Biochemist: A valine in a loop of our target, large ribosomal subunit protein bL32, sits amid the side chains of a 69-residue minibinder.

The target sequence is: MSVCMETTSVPRWDEERTVADGGRTVTVLSFGDAATDHARRLVTSFEGRRVSWLRAPATWGDAAAEVLQRQLSAACVGWRLVLVGDEAAVLAARAVAVAAGALDDEILPEVLTTDTRTVYCAHCRHTHDATAAIGQASTCPACSAELVVYHHVSRHHGAYLGYQLDAEES

The starting binder is: GPTLEEIGAEMAELYMANNGRVPLLAFKRRIRERVAEAGLDPARRKRVEDIQEEGAPTFNRVVIELAPN

Backbone model:
Amino acid sequence: MSVCMETTSVPRWDEERTVADGGRTVTVLSFGDAATDHARRLVTSFEGRRVSWLRAPATWGDAAAEVLQRQLSAACVGWRLVLVGDEAAVLAARAVAVAAGALDDEILPEVLTTDTRTVYCAHCRHTHDATAAIGQASTCPACSAELVVYHHVSRHHGAYLGYQLDAEES
Amino acid sequence: GPTLEEIGAEMAELYMANNGRVPLLAFKRRIRERVAEAGLDPARRKRVEDIQEEGAPTFNRVVIELAPN
Repeated sequence: MSVCMETTSVPRWDEERTVADGGRTVTVLSFGDAATDHARRLVTSFEGRRVSWLRAPATWGDAAAEVLQRQLSAACVGWRLVLVGDEAAVLAARAVAVAAGALDDEILPEVLTTDTRTVYCAHCRHTHDATAAIGQASTCPACSAELVVYHHVSRHHGAYLGYQLDAEES
Repeated sequence: GPTLEEIGAEMAELYMANNGRVPLLAFKRRIRERVAEAGLDPARRKRVEDIQEEGAPTFNRVVIELAPN
């Protein structure tokens, strides 16, 4: 079944409690002003740790990616990453960290809202942001394909999978 | 070739020899290289645990697991 090779279940945001317990240093990256109060609570909960708290715009972009890449490059073993914000930003940042070699056990995603979804278009392989709910149609802005947003997230793409309505199996 | 447990022990020795000051990405790259040299798929690596520094709860090995498909 080639269509579902890299799918994962929708992340369960309450399962990552132990990540911070194992770390010596922590970077908290919060996305947007709406994430500030939650991020502050997390920072204070890391008693006795070296914590860096960095604030990024609410939506994922080049500035946040550059900051995260610098953190990854400077980090030593024992570093943990906490990502706080809207699901689309958190998943995109997680994908960057995973691509650099970080493991799920080293990342604590703290999703506060799901206002937008990042969707990977299986037709043209472009990734875009959409407001469509899982199971609803969304038009790919790159190739105009009509997609259904599946209840699956690709860790590699940091995105929900979008397949064409009535798509054939390849 | 070495087992994943043997690679983990080697990496724990590297960590301790450097007083826990091992750059994260270099450590991850070294593990990936050693896994590949052993004939295993490094892209499927699931987990790496640190050896704890002095004064913290101690893990006595680096654990490397390959993810299933």

How do they meet?

Structural biologist: Every structure and outcome here is a computed prediction, with nothing measured. That valine, target V77, touches binder Y15, V22, L24, F27 and D50. Binder L25 lies against target L72 and A100, and binder V48 against target L103. Each step mutates the best design so far, which we call the template.

Biochemist: Binder Y15, in the first helix, hydrogen-bonds to target R24 and rests on V77. Does Y15->L give better affinity than the starting design has?

Structural biologist: Yes, better predicted affinity, so this becomes the template. Leucine keeps the V77 contact but gives up the hydrogen bond. The pose shifts: binder T58 and F59 engage target R24, while binder L24 leaves V77 and K28 leaves target G101. The gain may come from this resettling.

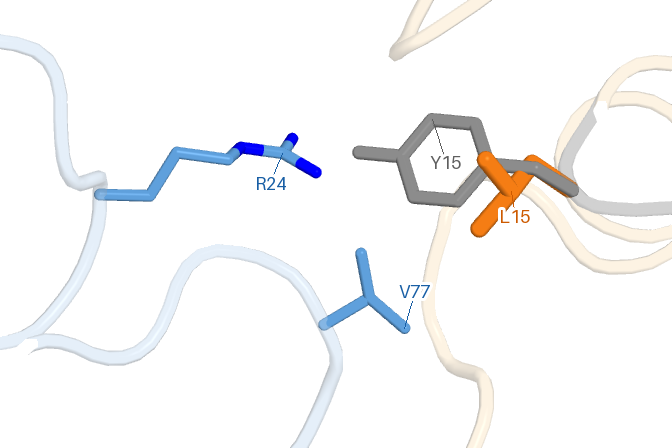
Y15->L with target R24 and V77, the old side chain in gray, the new in orange and target residues in blue. Here and below, any dashes link polar atoms that lie close in one sampled model; the text follows the consensus of the predictions, so the two can differ.

Biochemist: Binder L25, in the second helix, sits against target L72 and A100. Tell me whether L25->D raises binding.

Structural biologist: It doesn't; it lowers predicted binding sharply. Aspartate finds no stable partner, and binder T58 loses its bond to target R24 while F59 leaves V77 and G78. A charge is probably costly beside this nonpolar patch.

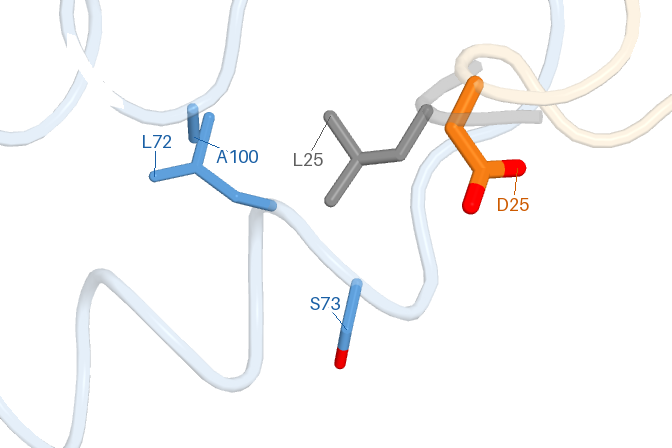
L25->D with target L72, S73 and A100.

Biochemist: What verdict would you give L25->P, replacing that same leucine on target L72 and A100?

Structural biologist: Unfavourable; modelled binding goes down. Proline only grazes target L72, S73 and A75. Its compact ring likely lacks leucine's reach, and it may also constrain the helix backbone.

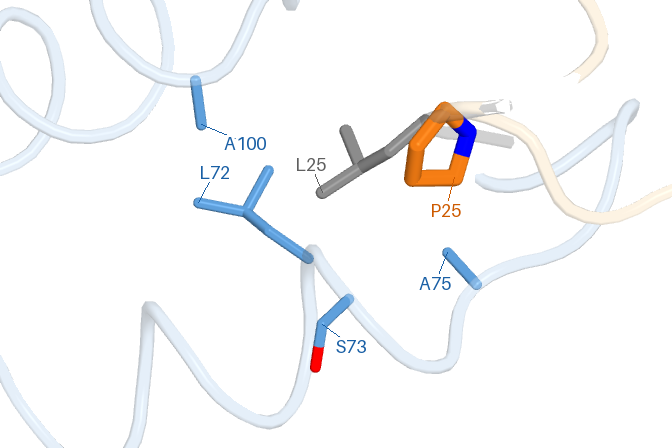
L25->P with target L72, S73, A75 and A100.

Biochemist: At the same patch, does L25->E bring about stronger binding than the template's?

Structural biologist: No, binding is predicted to weaken. Glutamate makes no lasting contact, and binder L24 comes off target W79. Though longer than aspartate, it still offers a carboxylate to a surface that seems to prefer hydrocarbon.

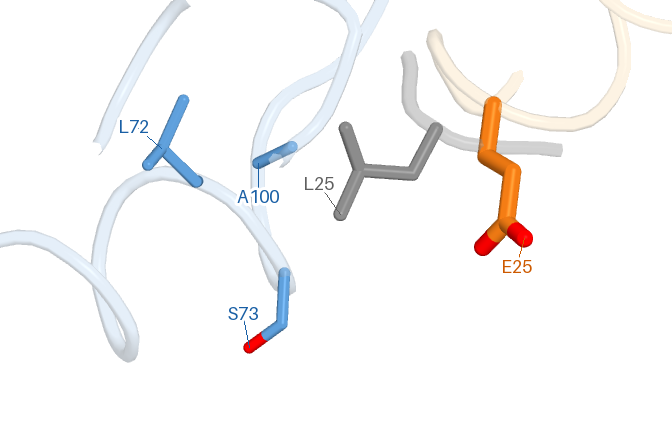
L25->E with target L72, S73 and A100.

Biochemist: Binder V22, in a loop, touches target V77 and shares a backbone hydrogen bond with it. I'm curious whether V22->A leaves the target bound more firmly.

Structural biologist: No, less firmly, by prediction. The backbone bond survives, but the side-chain contact goes, the pose shifts and binder F59 also leaves V77. Valine's branched side chain probably helps seat this loop.

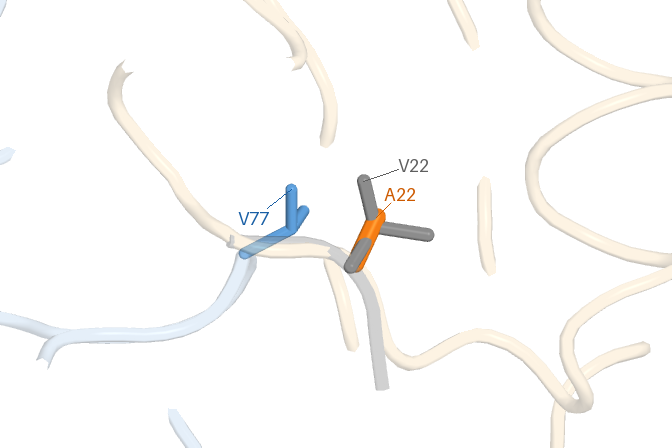
V22->A with target V77.

Biochemist: Binder D50, in the first strand, lies against target V77 and near the negative charge of E106. Does D50->L improve on the template's affinity?

Structural biologist: Yes, computed affinity is better, and the mutation is carried forward. Leucine still contacts V77. It plausibly helps by removing the repulsion from E106 while giving the valine a nonpolar neighbour.

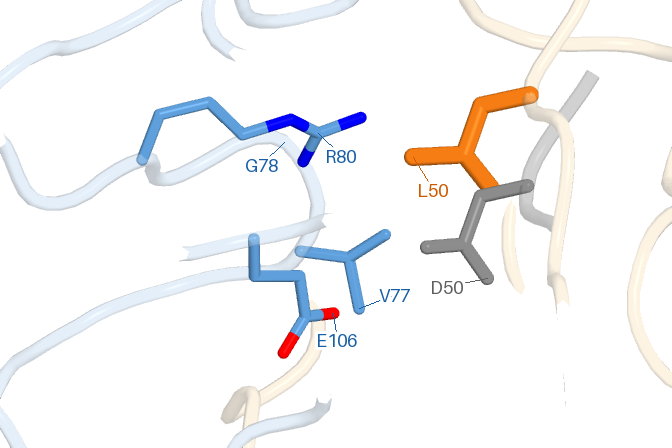
D50->L with target V77, G78, R80 and E106.

Biochemist: Binder Q52, in a loop, just brushes target R24. Does Q52->Y raise binding?

Structural biologist: It doesn't; it lowers it in the prediction. Tyrosine also only skims R24, and the pose shifts, with binder L24 regaining V77. The contacts don't clearly explain the loss.

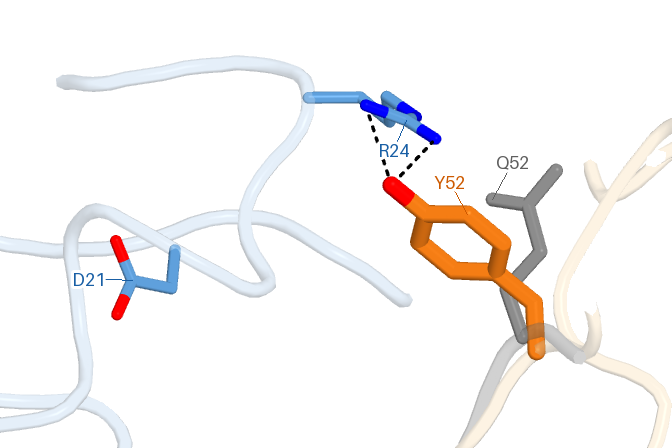
Q52->Y with target D21 and R24, the old binder overlaid on the new pose.

Biochemist: Binder F27, in the second helix, presses on target V77. What is your verdict on F27->I?

Structural biologist: Strongly unfavourable; expected binding drops a long way. The binder can no longer be placed reliably, so there are no new contacts to interpret. Isoleucine may be a poor substitute for the broad aromatic ring.

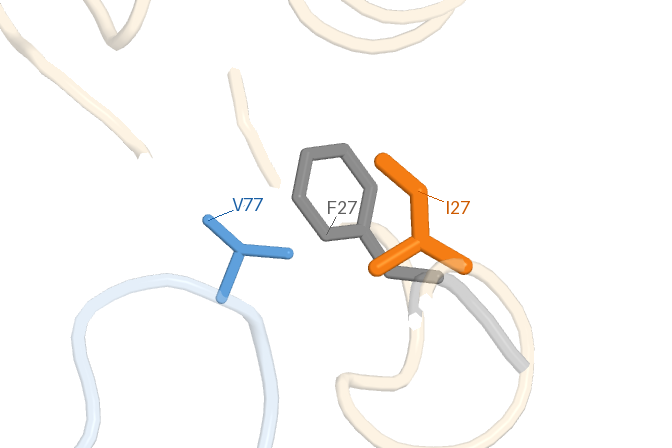
F27->I with target V77.

Biochemist: Binder T58, in a loop, has only a glancing contact with target R24 in this template. Does T58->L bring stronger binding?

Structural biologist: No, predicted binding weakens. Leucine makes no consistent contact with the target. A small polar residue may suit this loop better, though losing so faint a contact explains little.

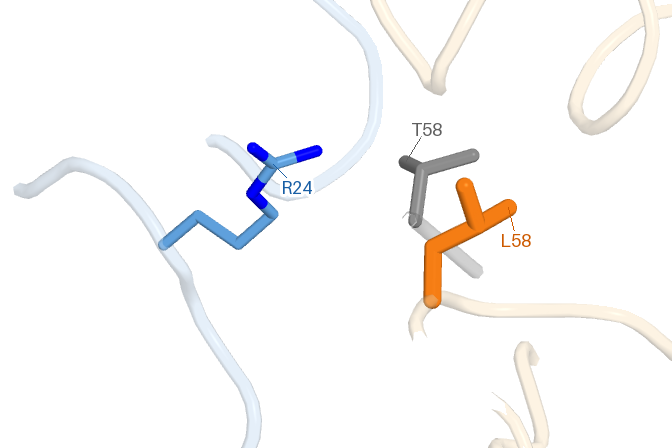
T58->L with target R24.

Biochemist: Binder L15 rests on target V77. I'd like to know whether L15->K holds the target more firmly.

Structural biologist: No, far less firmly, as modelled. Lysine still reaches V77, but the pose shifts. Its charge is probably hard to accommodate among the nonpolar side chains around that valine.

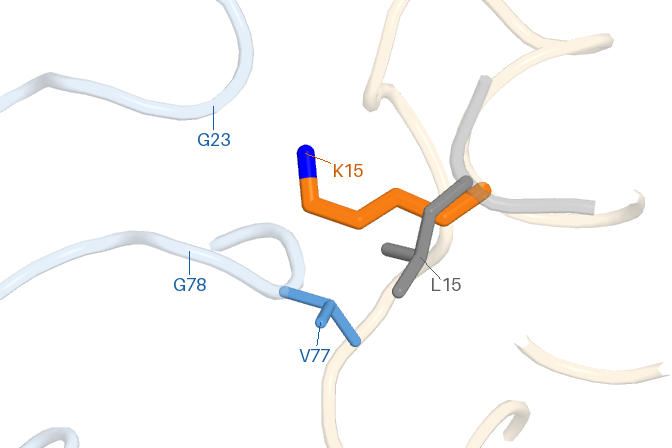
L15->K with target G23, V77 and G78, the old binder overlaid on the new pose.

Biochemist: Back to binder V22, which meets target V77 through both backbone and side chain. Does V22->S give better affinity?

Structural biologist: No, poorer predicted affinity. Serine keeps the backbone bond and even touches V77. Taken with alanine, this suggests that the position benefits from valine's nonpolar bulk, beyond simply making contact.

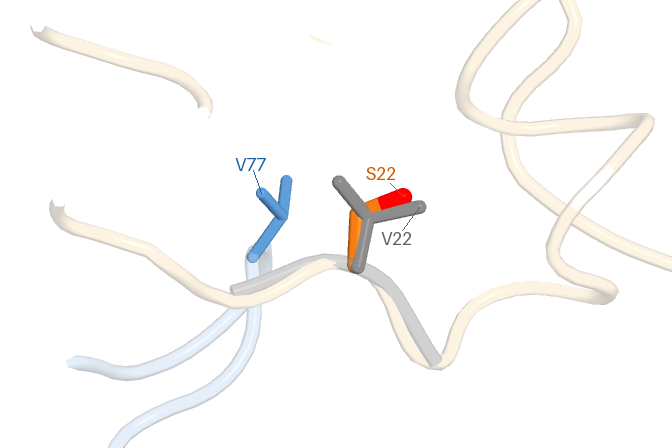
V22->S with target V77.

Biochemist: Binder K46, in the first strand, lightly brushes target L103 and D105. Say whether K46->R raises binding.

Structural biologist: It doesn't; computed binding is about flat, and the template stays. Arginine does settle against L103, but swapping one long, positive side chain for another apparently brings little net benefit.

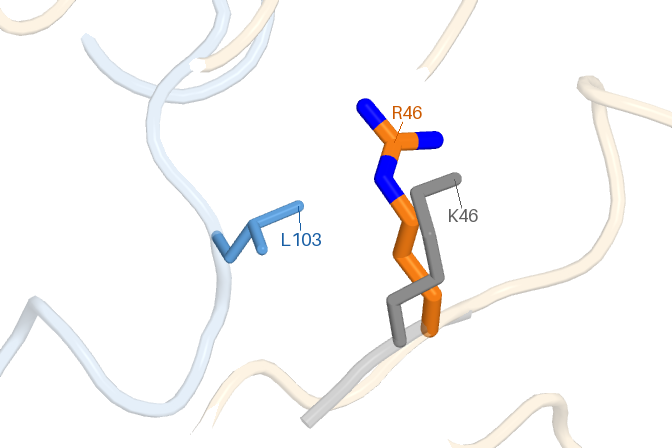
K46->R with target L103.

Biochemist: And your verdict on K46->L, replacing that same lysine at the edge of target L103 and D105?

Structural biologist: Favourable; predicted binding goes up, and L46 joins the template. It lies against L103, and binder L24 regains target V77. Since arginine also reaches L103, the advantage likely comes from meeting it with an uncharged, hydrophobic side chain.

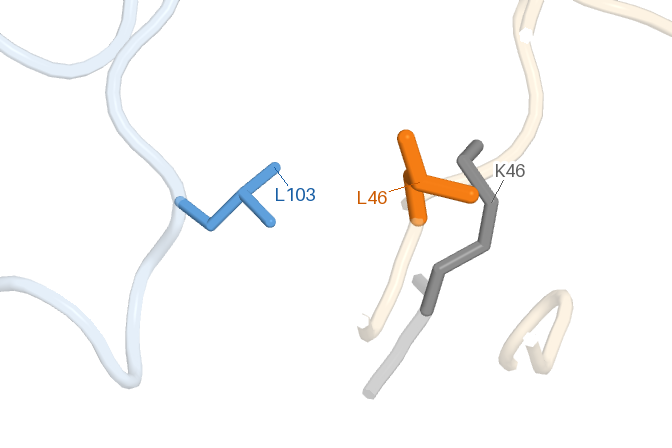
K46->L with target L103.

Biochemist: Binder L50 contacts target V77. Does L50->M bring about stronger binding?

Structural biologist: No, modelled binding weakens. Methionine touches V77 too, so the contacts don't distinguish them. Its more flexible chain may cost more to hold in place.

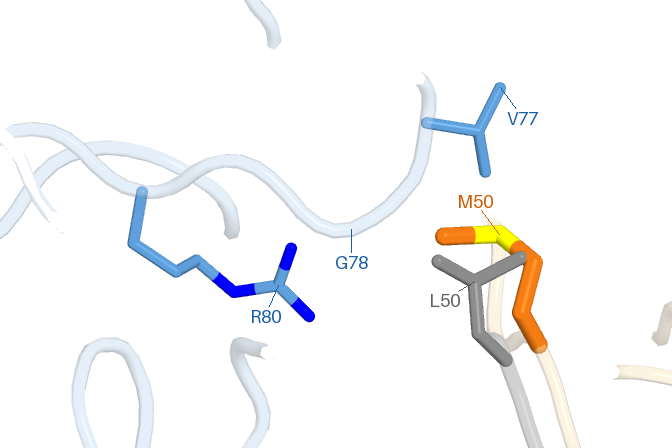
L50->M with target V77, G78 and R80.

Biochemist: Returning to the ring of binder F27 on target V77, I wonder whether F27->L leaves the target more firmly bound.

Structural biologist: No, much less firmly, according to the prediction. Leucine does maintain contact with V77. With isoleucine also faring badly, hydrophobicity alone seems insufficient, and the ring's size or flat shape probably matters.

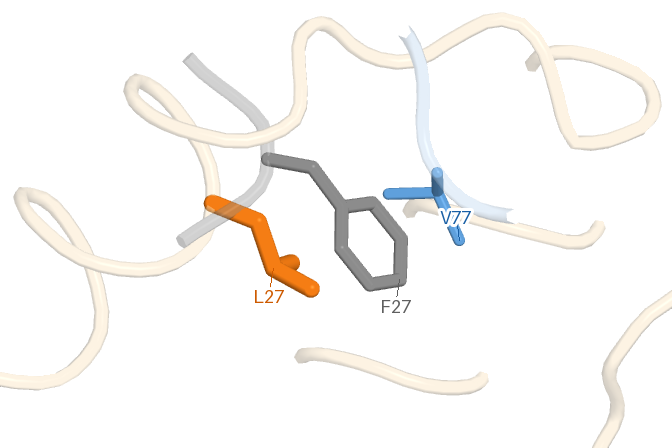
F27->L with target V77.

Biochemist: Binder K28, in the second helix, forms a salt bridge with target E106, hydrogen-bonds to the backbone of G101 and leans on L103. Does K28->L give better affinity than the template has?

Structural biologist: Yes, better predicted affinity, making this the new template. Leucine sits on target A102 and L103. Binder R32 takes over the bond to G101, while binder L24 gains target E106 and binder L25 gains target A100. Closer nonpolar packing along the helix seems to outweigh the lost salt bridge.

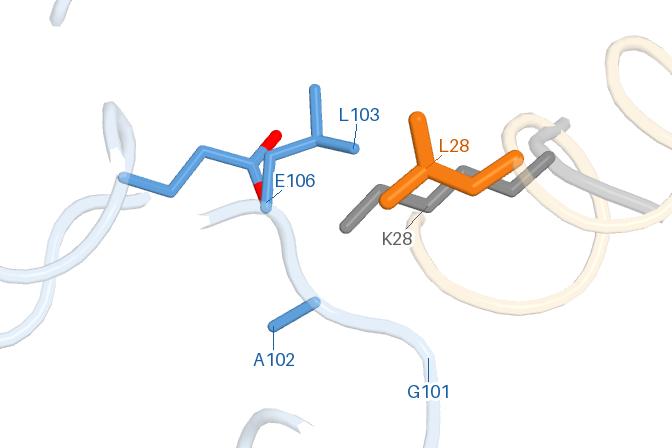
K28->L with target G101, A102, L103 and E106.

Biochemist: Binder L25 now touches target L72, A100 and G101. Does L25->Q raise binding?

Structural biologist: It doesn't; expected binding falls. Glutamine hydrogen-bonds to the backbone of A100, but leucine's packing is gone, and binder L28 leaves target A102. Even an uncharged polar group appears to be a poor trade here.

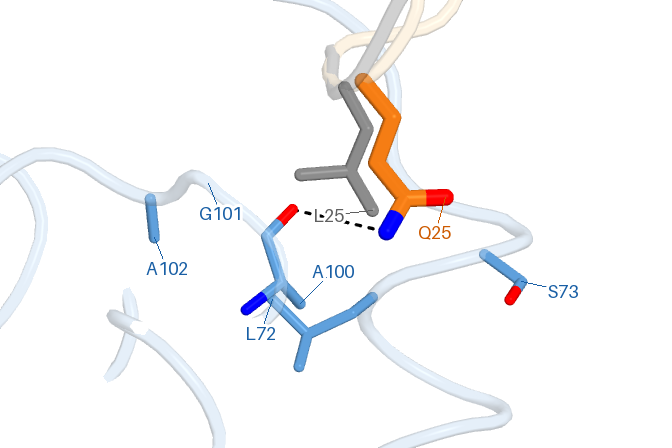
L25->Q with target L72, S73, A100, G101 and A102.

Biochemist: How would you judge F27->Y, which adds a hydroxyl to the binder's ring on target V77?

Structural biologist: Neutral; predicted binding is about level, so the template keeps phenylalanine. Tyrosine preserves the V77 contact, and binder R45 picks up target D104. That fits a preference for an aromatic ring at this position.

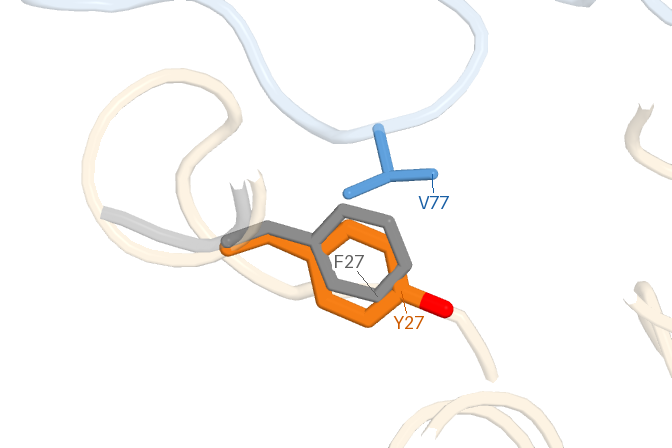
F27->Y with target V77.

Biochemist: Which design comes out best overall?

Structural biologist: The one carrying Y15->L + K28->L + K46->L + D50->L. It is predicted to bind far better than the start, with a confidently modelled interface.

Its sequence is: GPTLEEIGAEMAELLMANNGRVPLLAFLRRIRERVAEAGLDPARRLRVELIQEEGAPTFNRVVIELAPN

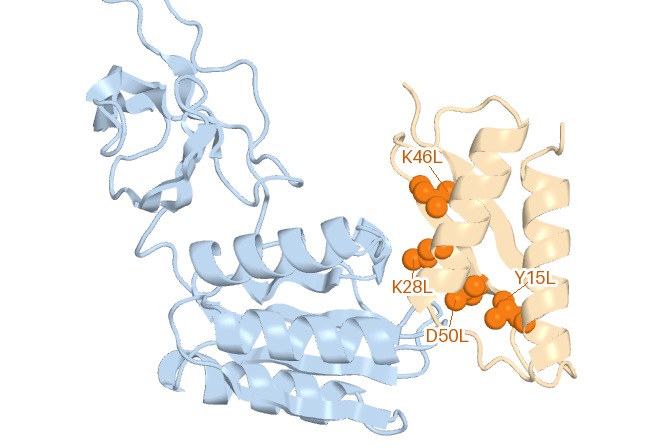
The whole final complex, with the target in pale blue, the binder in pale orange and side chains that differ from the start as orange spheres.

Biochemist: So what does this target want from a binder?

Structural biologist: The predictions favor a hydrophobic enclosure for target V77: leucine at binder positions 15 and 50, valine at 22, and phenylalanine or tyrosine at 27, with L24 and F59 alongside. Backbone hydrogen bonds join binder V22 to target V77 and binder L24 to target A75.

They also favor leucine on the neighbouring surfaces: binder L25 on target L72, A100 and G101, binder L28 on target A102 and L103, and binder L46, together with V48, on L103. Polar links complete the interface, from binder R32, R47 and Q52 to target G101, D105 and R24 respectively, though no step isolates what those bonds contribute.

The changes to avoid, by these predictions, are an aliphatic replacement for the ring at 27, lysine at 15, and an acid, glutamine or proline at 25. Shrinking V22 also costs predicted binding. Hydrophobicity seems to pay only where shape and location suit it, since methionine at 50, tyrosine at 52 and leucine at 58 all fare worse than the residues they replace.